# Side-chain replacements in a minibinder against a DUF2007 domain

The starting design was a helical minibinder of 80 residues, which rested its first two helices against a largely helical face of a DUF2007 domain-containing protein from an Omnitrophica bacterium.

Target sequence: MSQLVKIKTFRSEIEAEVAATVLREEGIEPYIHSDDAGGFEPQLQITRGVDLLVEEEDSERALELLAANASPQRD

Starting binder sequence: SPAEIAEDKAITARFLAIMMPFVMENPDLSKEDQRLVKHALEVRRKMSLENKREILKEIEENGHTQENMLALLRKLVAMQ

The predicted pose of the binder on its target:
């Protein structure tokens, strides 16, 4: 079993959900980890992102797919 | 049929190519609107190919503002 690697962190769960759907349509199994501790503390955003993970062997293709479905590459 | 499966995949790719920029470019969506988007993704997955074609056409033609997109997503979930 290969390890899960984080390929991108989003500011919102819905961004991660749409990205995960893109990956799933191409046969890549996505995993989402979010911090749902429930606080509304904007200064903690840098520590409470929504992570999208895939198995390591899928990571390069997953990044390519997300770049192809996003605006011009900026991050 | 194989042709319908291929068309379903292509239509889904076109839909997601619109939805990804939408969610990325609208970071201020309320939690209620985010739940609408998530629900729309779930409902759409179960739609007939005919309904998927119809809603994609409407989104491509009329989904250019946040207000219009959210209205079309509400229409989408009502088609279930």
């Amino acid at each position: 079993m290969s390890q899960l690697v984080k390929i991108k962190t989003f500011r919102s769960e819905i961004e991660a959900e749409v990205a995960a759907t893109v990956l799933r349509e191409e046969g890549i199994e996505p995993y989402i980890h979010s911090d749902d501790a429930g606080g509304f503390e904007p200064q903690l955003q840098i520590t409470r992102g929504v992570d999208l993970l895939v198995e390591e062997e899928d990571s390069e293709r997953a990044l390519e797919l997300l770049a192809a479905n996003a605006s011009p590459q900026r991050d | 049929s194989p042709a319908e499966i291929a068309e379903d995949k292509a239509i889904t790719a076109r839909f997601l190519a619109i939805m990804m920029p939408f969610v990325m470019e609208n970071p201020d969506l309320s939690k209620e609107d985010q739940r609408l988007v998530k629900h729309a993704l779930e409902v759409r997955r179960k739609m007939s190919l005919e309904n998927k074609r119809e809603i994609l056409k409407e989104i491509e033609e009329n989904g250019h503002t946040q207000e219009n997109m959210l209205a079309l997503l509400r229409k989408l979930v009502a088609m279930q």

From binder helix 1, Thr12 met target Glu25, Leu16 lay against Thr21 and Val22, and Met20 covered Val18 and Ala19. Further along, binder Val23 contacted target Ile14, Glu15 and Val18, while Met24 reached Phe10 and Glu15. From helix 2, Gln34 and Val37 leaned on target Ile14, and Lys38 formed a salt bridge with Glu17.

All structures and outcomes, whether binding rose, fell or held steady, were computational predictions rather than measurements. Each step introduced replacements into the best binder so far, termed the parent.

## 1. L16I, V23H and K31I

This combination was strongly disfavored by the calculation. No reliable complex emerged, so the new contacts were unknown. Binder Leu16 and Val23 had both covered nonpolar parts of the target helix, where a differently branched isoleucine or a polar histidine may have fitted poorly. Lys31, in helix 2, had made no persistent contact.

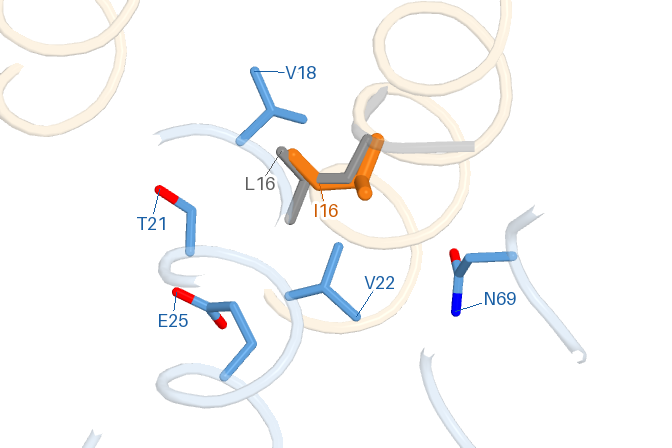
L16I near target Val18, Thr21, Val22, Glu25 and Asn69, with the variant overlaid on the parent's pose (old side chain gray, new orange, target residues blue). The close-ups each come from a single predicted structure, whose polar contacts are dashed; the text goes by what most predictions agree on, which may be fewer bonds.

## 2. L16I, A17S and L41A

Predicted binding was again greatly reduced, and the binder could not be placed with confidence. In the parent, Ala17 had grazed target Asn69, and Leu41 of helix 2 had brushed Val18 and Thr21. Reshaping position 16 while shortening position 41 may have weakened packing around target Thr21.

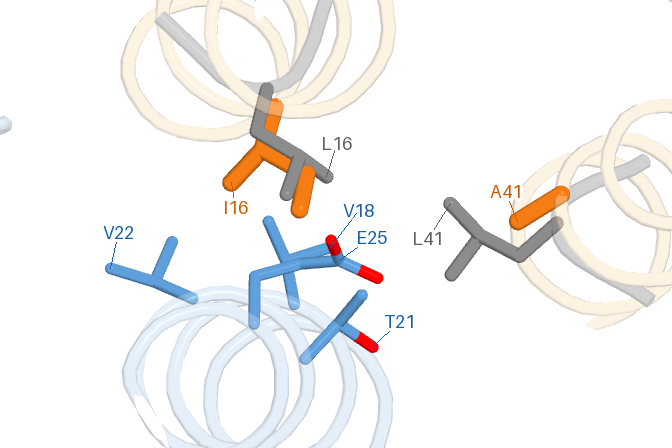
L16I and L41A near target Val18, Thr21, Val22 and Glu25, with the variant superimposed on the parent's pose.

## 3. A17V, M24L and V37I

The variant ranked far worse than the parent. Binder positions 17 and 37 kept their partners, but Leu24 retained only target Glu15, losing the methionine's contact with Phe10 on a strand. The shorter reach may have contributed, although it hardly explained so large a decline.

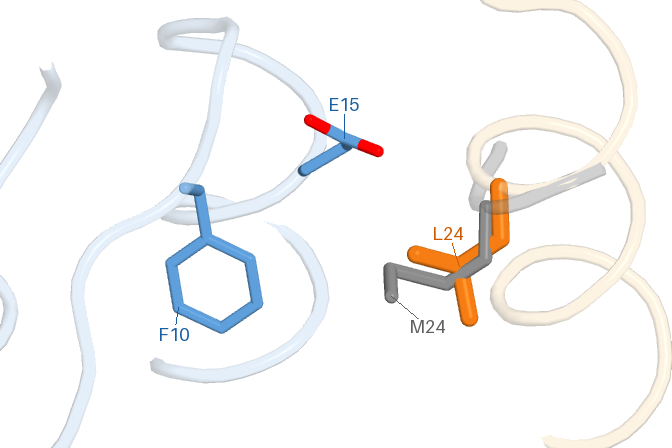
M24L beside target Phe10 and Glu15.

## 4. L16I, P21Q and K38T

These replacements were predicted to be deleterious. Binder Ile16 held target Val22 but lost Thr21, and Gln21 gave up the proline's faint contact with Asn69. Thr38 still touched target Glu17 but, being uncharged, could not keep the salt bridge. These losses apparently outweighed a new contact between binder Met20 and target Glu15.

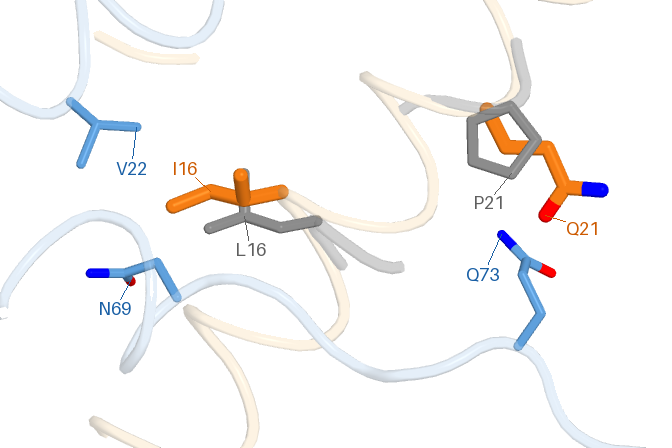
L16I and P21Q with target Val22, Asn69 and Gln73, the parent binder overlaid on the new pose.

## 5. T12S, L16F and M24Q

Predicted binding was improved, and this variant became the parent. Binder Phe16 spanned target Thr21 and Val22 and extended to Glu25, from which the smaller Ser12 had largely withdrawn. Gln24 lost target Phe10 but hydrogen-bonded to Glu15, an amide being a natural donor to a carboxylate.

Elsewhere in the binder, Met20 gained contact with target Glu15, Arg44 formed a salt bridge with Glu25, and Arg45 settled against that same glutamate. The broader ring and the new polar pairings were plausible contributors, but their effects could not be separated.

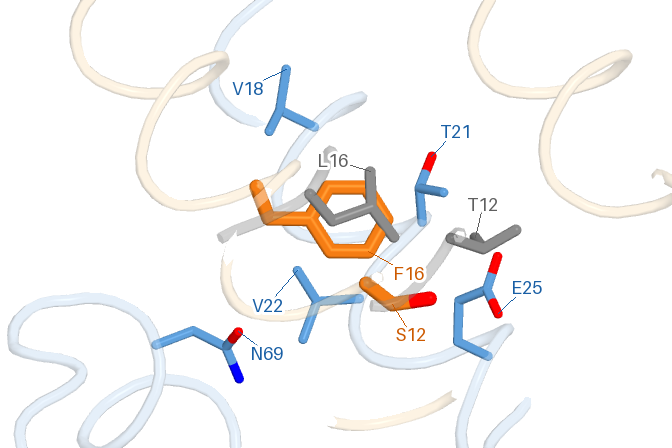
L16F and T12S among target Val18, Thr21, Val22, Glu25 and Asn69.

## 6. S12H, A17I and R44L

The resulting binder was predicted to bind more weakly. His12 made fuller contact with target Glu25, but Leu44 abandoned the salt bridge to it, and Ile17 exchanged the alanine's contact with Pro72 for a light touch on Asn69. Binder Phe16 also shifted from target Thr21 and Glu25 toward Val18, Ala19 and Ala70. Both the lost charge pair and the displaced ring may have been costly.

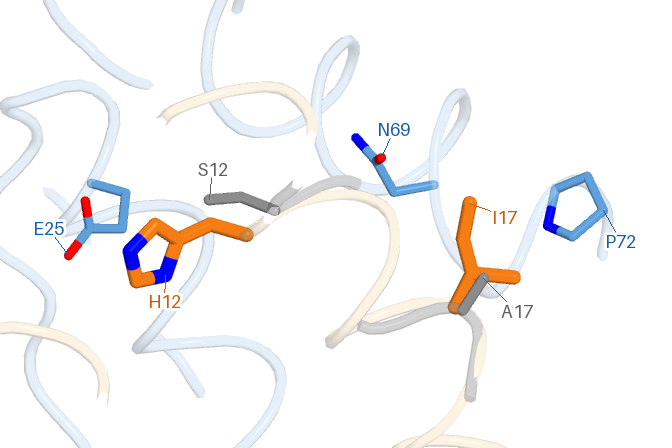
S12H and A17I near target Glu25, Asn69 and Pro72.

## 7. A17T, V37I and L41V

The calculation disfavored this set. Binder Thr17 lost target Pro72 and only skimmed Asn69, Ile37 stayed on Ile14, and the shorter Val41 met Thr21 instead of Val18. Binder Phe16 gained target Val18, and Glu42 formed a salt bridge with target Arg24. The additional contacts thus brought no net predicted benefit, perhaps because leucine filled its site better than valine.

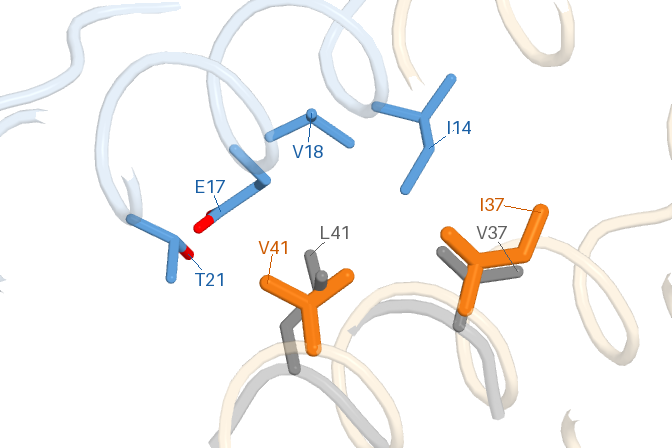
L41V and V37I against target Ile14, Glu17, Val18 and Thr21.

## 8. S12G, A13Y and L41E

Predicted binding was reduced. In helix 1, Gly12 remained marginal to target Glu25, whereas Tyr13 reached Val22, Glu26 and Asn69 and hydrogen-bonded to Glu26, where alanine had only grazed Asn69. However, binder Phe16 slid from target Thr21 and Glu25 toward Val18 and Ala19, and Glu41 left Val18 for Thr21. Crowding by the tyrosine, a helix-weakening glycine and an acid near nonpolar surface were all possible causes.

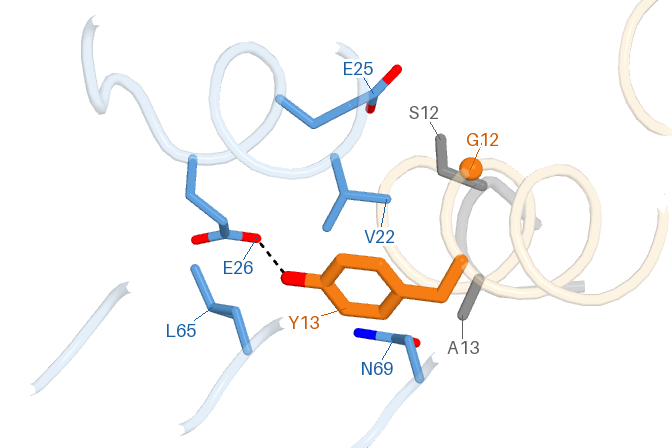
A13Y and S12G with target Val22, Glu25, Glu26, Leu65 and Asn69.

## 9. A17W, Q24Y and Q34I

This variant ranked far worse and yielded no dependable binding geometry. In the parent, Ala17 had lain against target Pro72, Gln24 had bonded to Glu15, and Gln34 had lightly touched Ile14. The bulky rings introduced into helix 1 may have been hard to accommodate, though no contacts were available to confirm this.

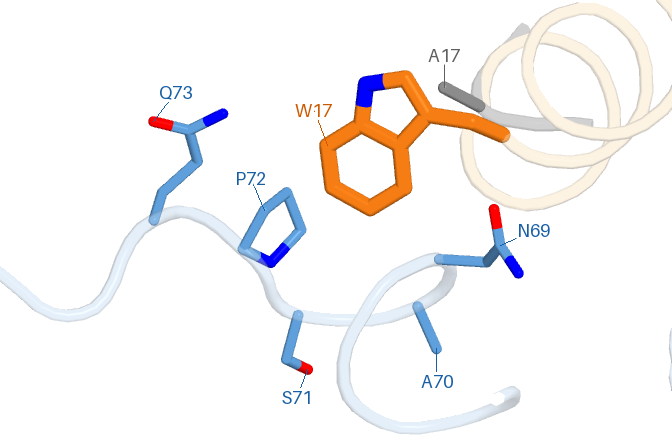
A17W beside target Asn69, Ala70, Ser71, Pro72 and Gln73.

## 10. A17V, V23L and K38R

Although chemically conservative, these replacements were predicted to be strongly deleterious. Binder Leu23 kept the valine's partners, Arg38 preserved the salt bridge to target Glu17 while adding Ile14, and Val17 contacted Asn69 in place of Pro72. The unaltered Gln24, however, lost its hydrogen bond and packing with target Glu15. Added bulk at position 17 or 23 may have levered it away.

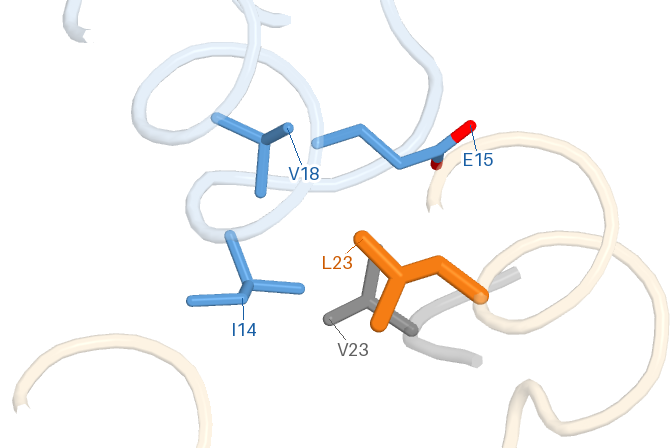
V23L against target Ile14, Glu15 and Val18.

## 11. K9F, M20Q and Q34E

Weaker binding was predicted for this variant. Near the start of helix 1, Phe9 touched target Glu26 but could not reproduce the lysine's salt bridge. Gln20 only brushed the surface that methionine had covered at target Glu15, Val18 and Ala19, while position 34 remained peripheral to Ile14. The result suggested that a nonpolar group beside the acid, and a polar one over the hydrophobic patch, were poor matches.

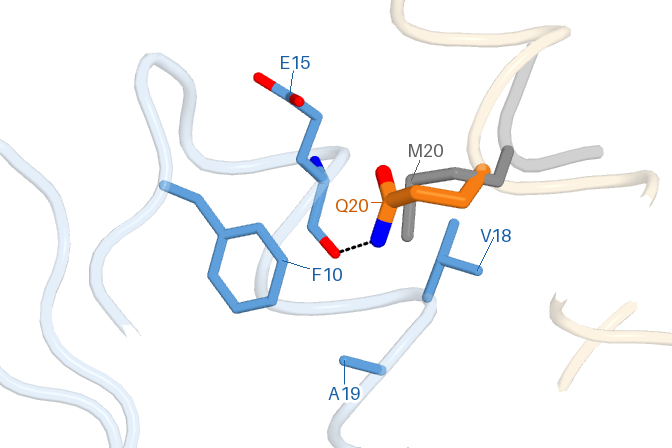
M20Q near target Phe10, Glu15, Val18 and Ala19.

## 12. A17R, P21E and V37I

The calculation favored this combination, which was carried forward as the new parent. Binder Arg17 traded target Pro72 for glancing contacts with Asn69 and the loop residue Ser71. Glu21, like the proline, had no lasting partner, Ile37 remained on target Ile14, and binder Val23 lost Val18.

These contacts did not explain the gain. Removing a proline may have stabilized helix 1, and Arg17 and Glu21 were suitably spaced to pair within it. Neither idea was tested alone, and both V37I and an earlier removal of this proline had appeared in disfavored variants.

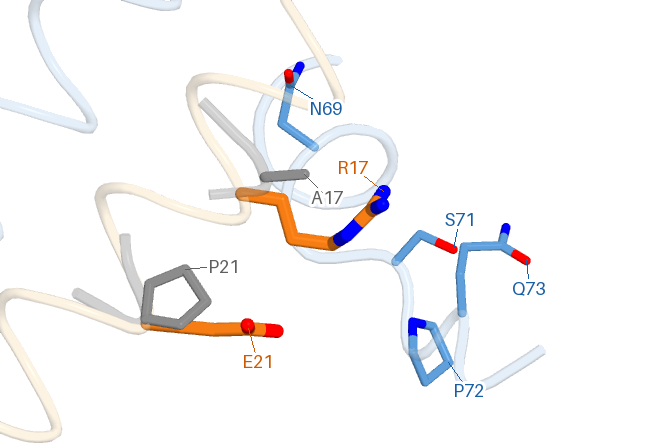
A17R and P21E near target Asn69, Ser71, Pro72 and Gln73.

## 13. S12T, A13K and F16W

This variant ranked worse than its parent. Binder Trp16 met the same target residues as phenylalanine, and Thr12 lost the faint contact with Glu25. Lys13 pressed against target Asn69 and hydrogen-bonded to the backbone of Ala68. The contacts gave no clear cause, although the larger indole may have fitted less comfortably.

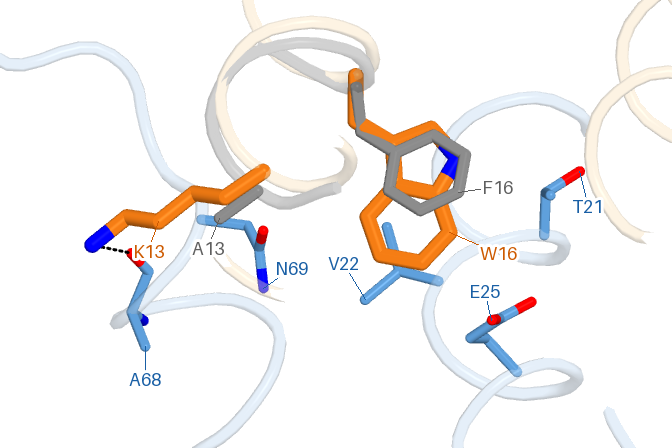
F16W and A13K with target Thr21, Val22, Glu25, Ala68 and Asn69.

## 14. A13R, H64F and N68A

Predicted binding was essentially unchanged, and the parent was retained. Binder Arg13 made firmer contact with target Asn69 than alanine had, and Val23 regained Val18. Binder positions 64, in a loop, and 68, in helix 4, had no stable target contact before or after. Extra contact at the rim appeared to add little.

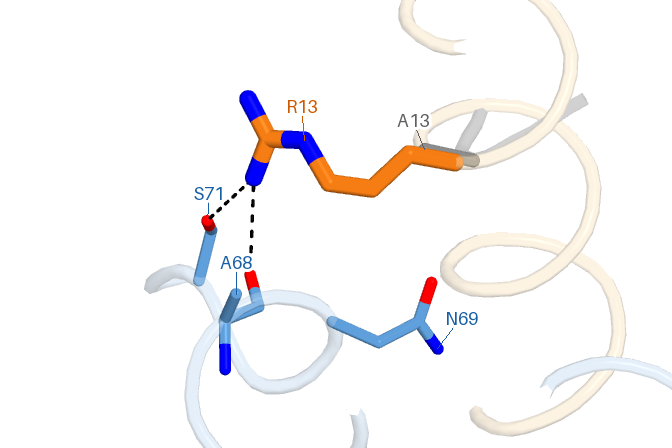
A13R beside target Ala68, Asn69 and Ser71.

## 15. F16N, Q24E and R45Q

The calculation disfavored these replacements. Binder Asn16 kept target Val22 and hydrogen-bonded to Glu25, but no longer covered Thr21. Glu24 placed a negative charge beside target Glu15 where there had been a hydrogen bond, and binder Met20 lost its contact with Glu15. Gln45 largely released target Glu25. Charge repulsion and reduced packing probably both played a part.

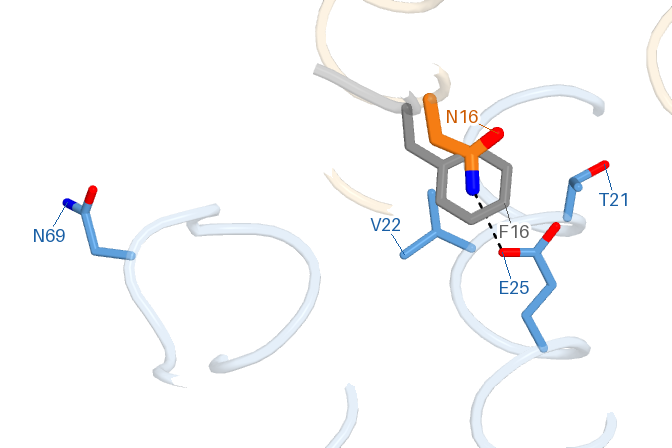
F16N near target Thr21, Val22, Glu25 and Asn69.

## 16. F16L, K31A and L41A

The variant was predicted to bind much more weakly. Binder Leu16 retained target Thr21 and Val22 but fell short of Glu25, while Ala41 lost Val18 and scarcely reached Thr21. Position 31 remained out of contact. Shrinking the hydrophobic side chains on both helices probably left the center of the site underfilled.

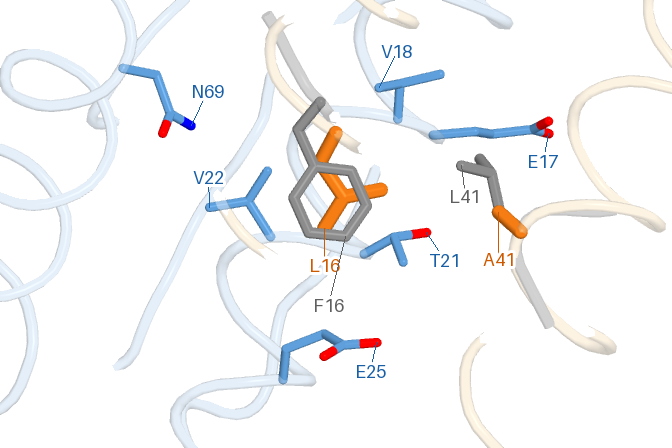
F16L and L41A with target Glu17, Val18, Thr21, Val22, Glu25 and Asn69.

## The final design and the target's preferences

The best design came from step 12 and carried T12S, L16F, A17R, P21E, M24Q and V37I. It ranked far better than the starting design, with a confidently predicted interface.

Final binder sequence: SPAEIAEDKAISARFFRIMMEFVQENPDLSKEDQRLIKHALEVRRKMSLENKREILKEIEENGHTQENMLALLRKLVAMQ

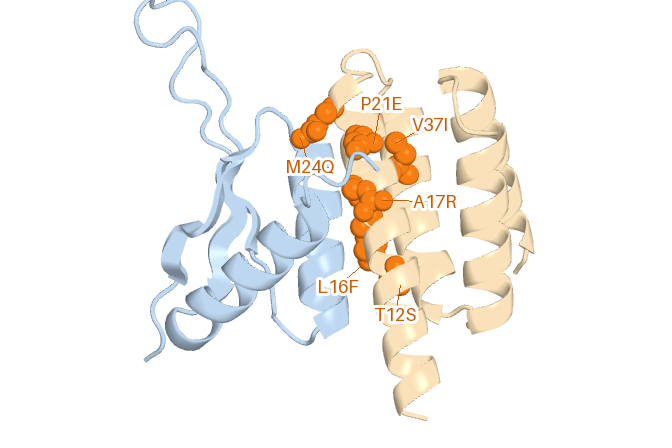
The final complex, with the target pale blue, the binder pale orange and the side chains that differ from the start as orange spheres.

Because replacements were always made in groups, preferences at single positions remained inferences. The predictions favored a hydrophobic center on the binder: phenylalanine at 16 over target Thr21, Val22 and Glu25, methionine at 20 over Phe10, Val18 and Ala19, and leucine at 41 against Val18 and Thr21. Compact aliphatic side chains at 23 and 37 covered target Ile14.

Around this center, the predictions favored donors and positive charges facing the target's glutamates: binder Gln24 at Glu15, Lys38 at Glu17, Lys9 at Glu26 and Arg45 at Glu25. Binder Asp8 remained close to the like-charged target Glu25 and was never varied.

The calculations argued against variants with smaller or larger residues at 16, a polar residue at 20, shorter or acidic residues at 41, greater bulk at 23, β-branching at 17 or an acid at 24. They also disfavored new rim contacts when these came at the expense of central packing or existing polar pairs.